# Substitutions in a minibinder for an aromatic ring dioxygenase

## The starting design and how it sits

The starting design is a 93-residue minibinder that rests a helix and a strand against an aromatic ring dioxygenase from Actinomycetes, possibly just one domain of it. All structures and binding effects here are predicted from computer-generated interfaces, not measured.

Target sequence: MEFKRVARSGQVPEGIVRRFYADDYEFAVSRLDGKAYATSNYCSHLDCLLSSGKLVQDGIGCSCHGSAFDLETGEPICPPATEPIKTYPCEERDGEIFVGIDPAEPPEGPRRRRMRSA

Starting binder sequence: GLISWNEAYERALEVVKKELGAEFFEKNKPVDMGSDSKGNLIARFFDDENDELLEVKLSLDSDEYTEEEVKKILEKMKEAAKEFLKLWKKKNQ

On the binder's first strand, Ser35 forms backbone hydrogen bonds with target Arg19 and Tyr21, while binder Asp32 makes a salt bridge to that arginine. The first helix gathers Trp5, Asn6, Tyr9 and Glu10 around target Arg18, and binder loops reach target Arg8 and Arg113.

Each variant is compared with the template, the best design so far. Its substitutions are carried forward only if predicted binding improves.

## E10Q/K29P

The predicted effect of E10Q/K29P on affinity is strongly detrimental. Binder Glu10 loses the charge behind its salt bridge to target Arg18, and proline restricts the loop where binder Lys29 grazes target Arg113. The variant has no reliable placement, so the two effects cannot be separated.

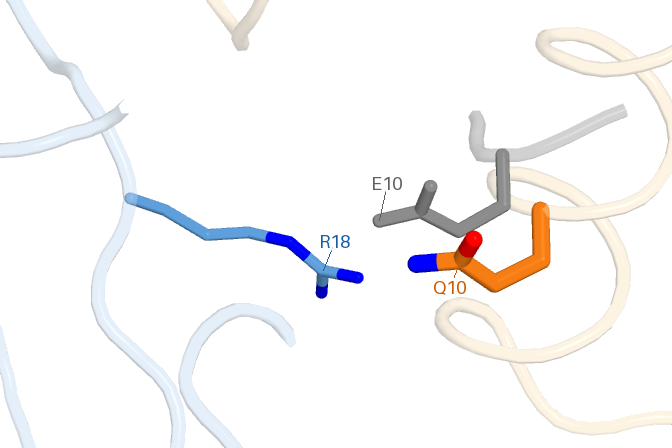
Binder substitution E10Q near target Arg18, with the old side chain gray, the new one orange and the target blue. These views use one predicted model apiece and draw its polar contacts as dashes; some don't hold up in repeat predictions, and the text doesn't count them.

## K29R/D32T

My prediction is that K29R/D32T weakens binding. On the binder's strand, Thr32 hydrogen-bonds to target Arg19 and Tyr21 but lacks aspartate's salt bridge, and binder Arg29 finds no lasting partner. Neutral hydrogen bonds may be a poor exchange for a charge pair.

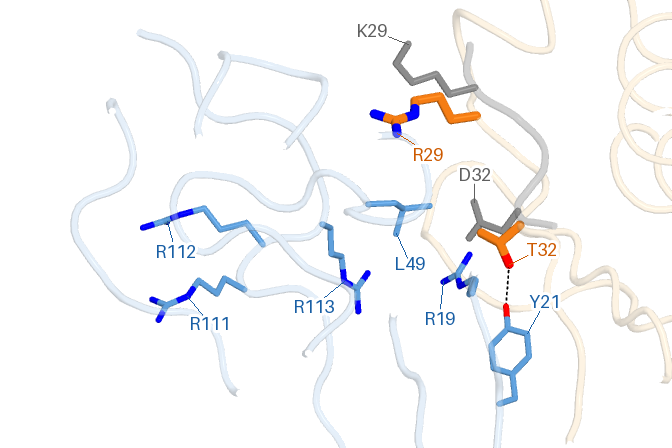
D32T and K29R, with target Arg19, Tyr21, Leu49 and Arg111 to Arg113.

## E10S/G34K

Note that E10S/G34K is expected to weaken affinity greatly. No dependable pose emerges. Binder Ser10 cannot form a salt bridge with target Arg18, and lysine may crowd the strand where binder Gly34 just brushes target Arg19 and Tyr21.

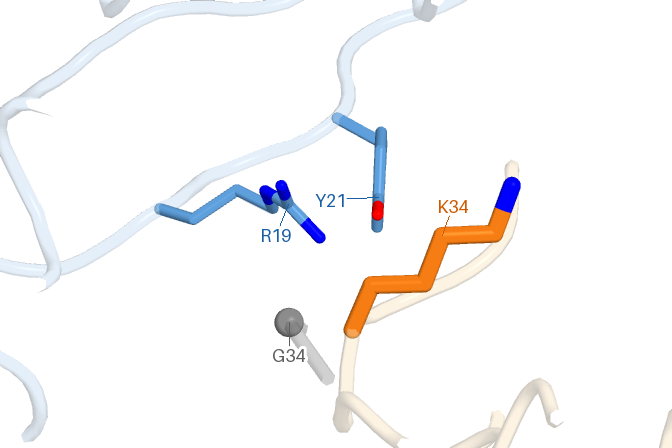
G34K laid onto the template's pose, beside target Arg19 and Tyr21.

## W5Y/S37E

Variant W5Y/S37E gives a predicted loss of affinity. In the template, Trp5 lies against target Gln11 and Arg18, and the binder's loop residue Ser37 against target Val6. A smaller ring and a longer, charged side chain could disturb these contacts, but the new pose is too uncertain to tell.

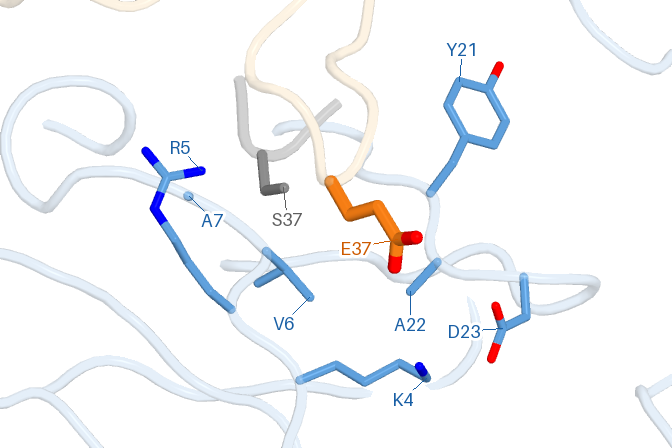
S37E, with target Lys4 to Ala7 and Tyr21 to Asp23.

## D32N/L60M

The computed effect of D32N/L60M on affinity is detrimental. The binder shifts, and its Asn32 touches target Arg19 and Leu49 without a salt bridge. Binder Met60, like the leucine before it, only skims target Arg8. Since asparagine is nearly aspartate's shape, the missing charge is the likelier cause.

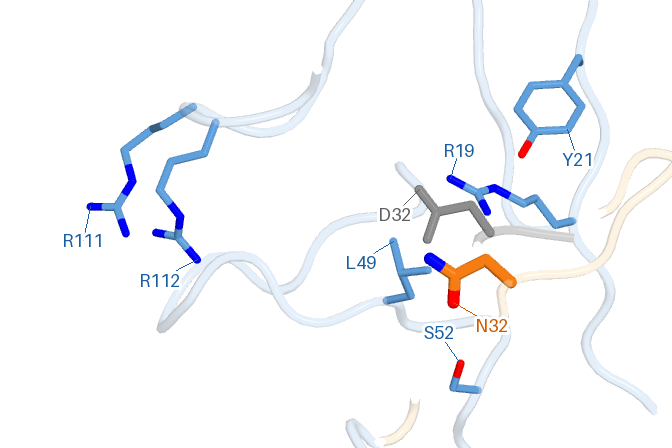
D32N among target residues including Arg19, Tyr21 and Leu49.

## D32A/F46H

I expect D32A/F46H to weaken binding severely. Binder Ala32 has no carboxylate for target Arg19. Phe46, on the binder's second strand, has no regular target contact to lose, though histidine might unsettle the fold. The variant cannot be placed with confidence.

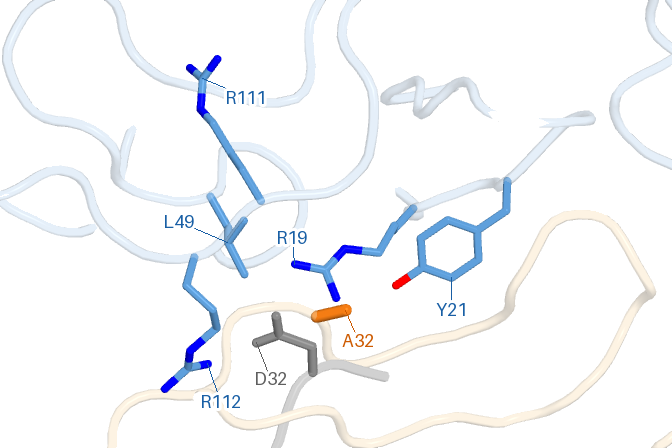
D32A laid onto the template's pose, near target Arg19, Tyr21 and Leu49.

## N6Q/S37D

N6Q/S37D, we note, sharply lowers predicted affinity. Binder Asn6 sits against target Pro13 and hydrogen-bonds to target Arg18, a fit that glutamine's extra methylene may spoil. Binder Asp37 puts a charge where serine meets the target's nonpolar Val6. Without a trustworthy pose, both explanations are tentative.

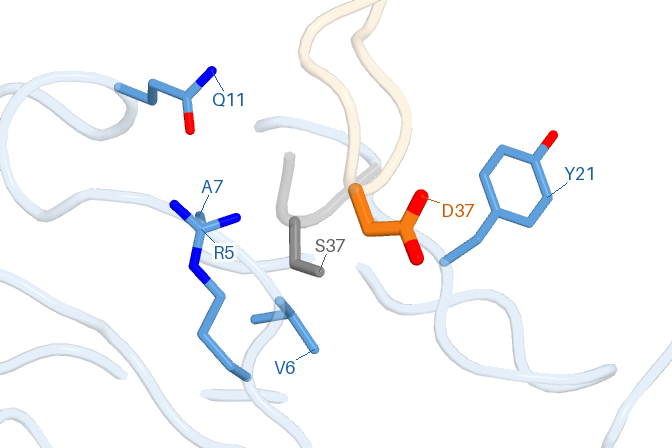
S37D, with target Arg5, Val6, Ala7, Gln11 and Tyr21.

## M33I/D61E

Variant M33I/D61E leads to a modelled drop in affinity. The binder's strand residue Met33 and loop residue Asp61 make only glancing contact with target Arg19 and Arg8, respectively. The variant's placement is uncertain, and such faint contacts do not explain the result.

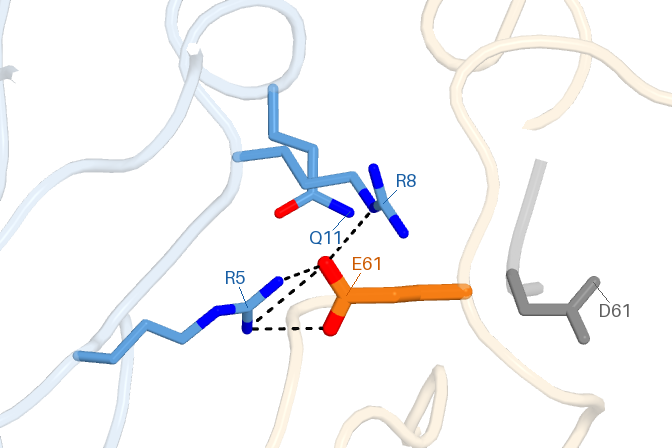
D61E, with target Arg5, Arg8 and Gln11.

## N50D/E52M

The predicted effect of N50D/E52M on affinity is beneficial. In a binder loop, Asn50's hydrogen bond to target Arg113 gives way to salt bridges from Asp50 to target Arg112 and Arg116. Binder position 52 has no persistent contact before or after, and binder Trp5 loses its packing with target Arg18.

An acid suits this arginine-rich stretch, so Asp50 plausibly drives the gain, though it is never tested alone. Both substitutions enter the template.

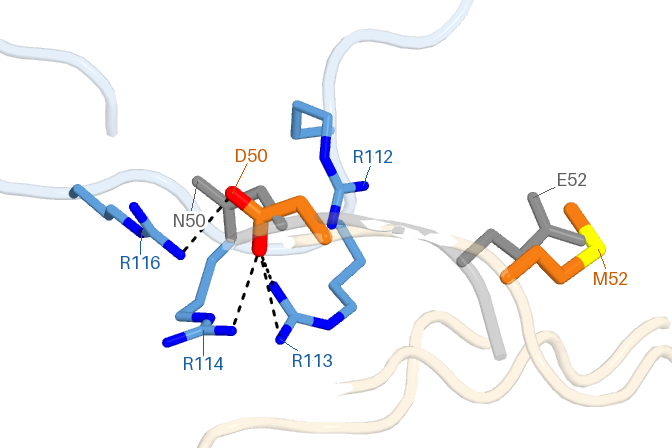
N50D and E52M, with target Arg112, Arg113, Arg114 and Arg116.

## G39Y/D50Y

My expectation is that G39Y/D50Y weakens binding greatly. Binder Tyr50 cannot keep the new salt bridges to target Arg112 and Arg116, and a bulky ring replaces binder Gly39, which lightly touches target Arg8. Lost charge or crowding could each explain why no convincing pose appears.

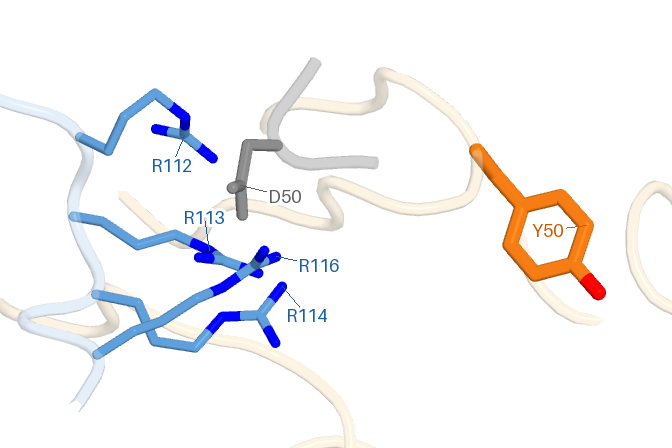
D50Y laid onto the template's pose, with target Arg112 to Arg114 and Arg116.

## Y9L/D32Q

Note that Y9L/D32Q markedly weakens computed affinity. Binder position 9 gives up the flat ring that lies against target Arg18, and binder position 32 loses its charge opposite target Arg19. Either could matter, and the pose is unresolved.

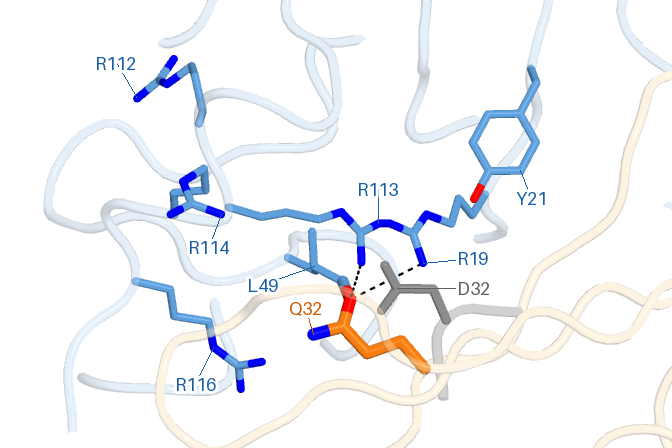
D32Q, with target residues including Arg19, Tyr21, Leu49 and Arg112.

## Y9W/N28E

Variant Y9W/N28E brings a large predicted loss of affinity. Binder Trp9 still meets target Arg18, while position 28, on the binder's second helix, stays out of steady contact. Elsewhere, binder Phe46 leaves target Arg112 and binder Leu60 loses a backbone hydrogen bond to target Arg8. Other contacts form, including a salt bridge from binder Asp32 to target Arg113, so the size of the loss is unexplained.

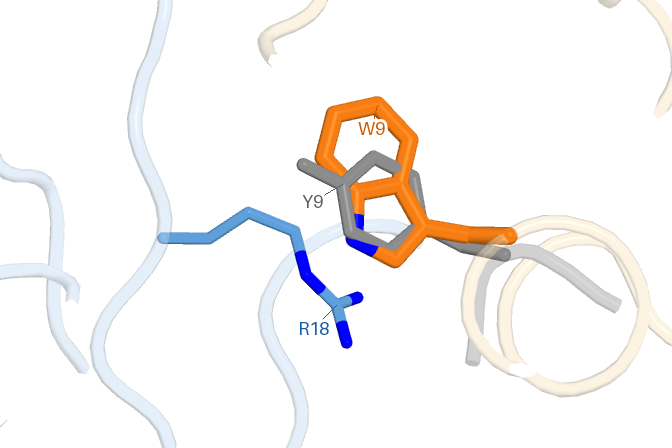
Y9W beside target Arg18.

## Y9H/V31I

The modelled effect of Y9H/V31I on affinity is highly detrimental. Binder His9 keeps contact with target Arg18, and binder Ile31, like valine, has no settled partner. The pose shifts, however, and despite some new contacts, binder Phe46 and Leu60 again lose theirs. Simply touching Arg18 seems insufficient; tyrosine may help seat the whole binder.

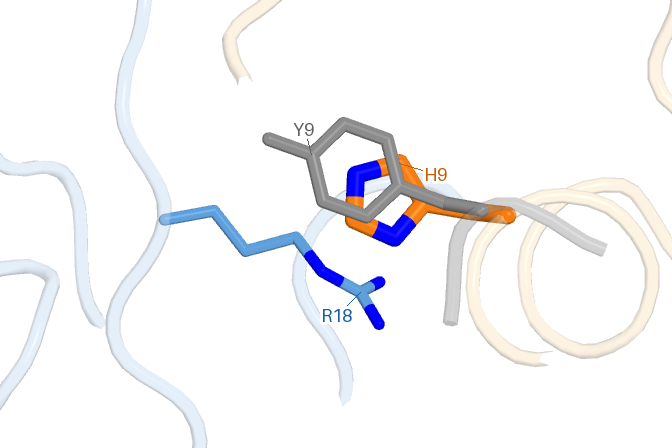
Y9H beside target Arg18.

## W5Y/S37E on the current template

My prediction is that W5Y/S37E now strengthens binding. Binder Tyr5 keeps tryptophan's packing against target Gln11 and adds a hydrogen bond to it. Binder Glu37 retains this template's backbone pairing with target Tyr21, gains a backbone hydrogen bond to target Arg5 and rests on target Ala22, although the target's like-charged Asp23 is close. Target Arg8 trades its bond with binder Leu60 for a salt bridge with binder Asp61.

Both substitutions join the template. The same pair fares worse without N50D/E52M, so its value depends on the surrounding sequence.

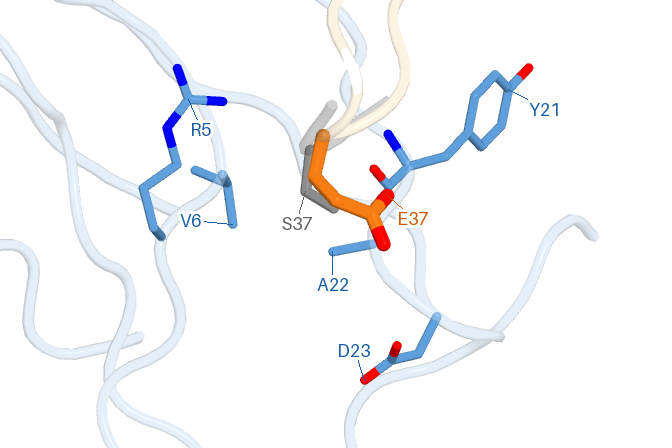
S37E, with target Arg5, Val6, Tyr21, Ala22 and Asp23.

## D32M/I42L

D32M/I42L, we note, greatly reduces predicted affinity. Binder Met32 still lies against target Arg19 but forfeits the salt bridges to it and to target Arg112. Binder Leu42 loses isoleucine's contact with target Tyr21. The binder moves, and new salt bridges to target Lys4 and Arg5 apparently fail to compensate.

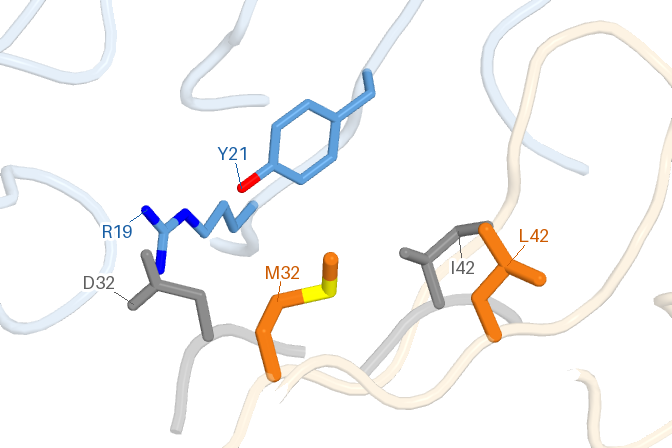
D32M and I42L near target Arg19 and Tyr21, with the old binder laid onto the new pose.

## E10Q/K29E

Variant E10Q/K29E leaves predicted affinity about the same. Binder Gln10 loses the salt bridge to target Arg18, while binder Glu29 keeps a backbone hydrogen bond to target Arg112 and gains a salt bridge to target Arg113. One charge pair may offset the other. The template stands, but E10Q proves tolerable here, which casts suspicion on proline in the earlier E10Q/K29P.

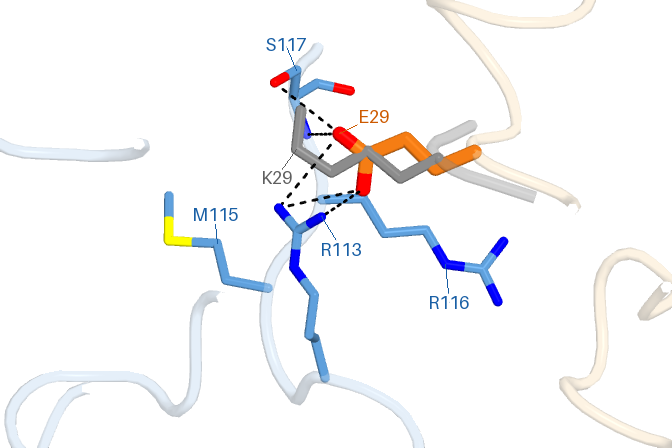
K29E, with target Arg113, Met115, Arg116 and Ser117.

## S35G/K38D

The expected effect of S35G/K38D on affinity is strongly detrimental. Binder Gly35 preserves the backbone bonds to target Arg19 and Tyr21 but loses serine's packing against target Phe20, and its flexibility may loosen the strand. Binder position 38 has no stable contact either way, though its charge reversal could contribute.

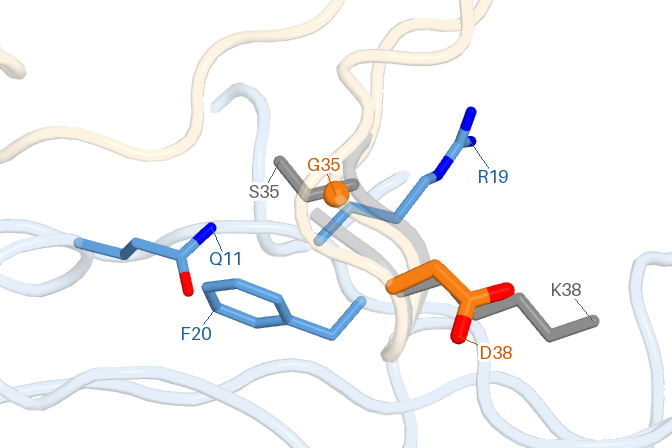
S35G and K38D, with target Gln11, Arg19 and Phe20.

## The final design and what the target wants

The best design carries W5Y/S37E/N50D/E52M. Its interface is confidently modelled, and its predicted binding is far better than the starting design's.

Final binder sequence: GLISYNEAYERALEVVKKELGAEFFEKNKPVDMGSDEKGNLIARFFDDEDDMLLEVKLSLDSDEYTEEEVKKILEKMKEAAKEFLKLWKKKNQ

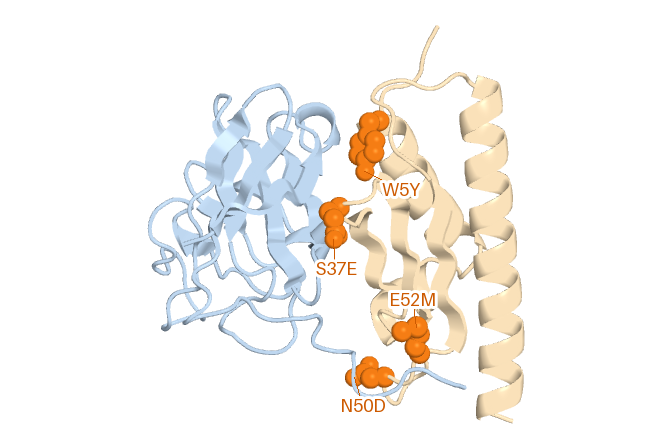
The final complex, with the target pale blue, the binder pale orange and side chains that differ from the start as orange spheres.

The predictions favor a binder that pairs a strand with the target's backbone and offers acids to the surrounding arginines. Binder Asp32, facing target Arg19 and Arg112, has the strongest support, since every variant replacing it fares worse. Binder Asp50 also engages Arg112, while binder Asp61 and Asp63 engage target Arg8. Binder Glu10, opposite target Arg18, appears more negotiable.

For packing, the favored binder has Ser35 against target Phe20, Ile42 against target Tyr21, and Asn6 and Tyr9 at target Arg18. The binder's Tyr5 and Glu37 add hydrogen bonds, but are favored only with N50D/E52M present.

Because substitutions come in pairs, advice on single positions remains an inference. With that limit, the predictions argue against removing the binder's acids at 32 or 50, replacing its Tyr9 even with another ring, putting large side chains at its Gly34 or Gly39, and introducing proline at 29 or glycine at 35.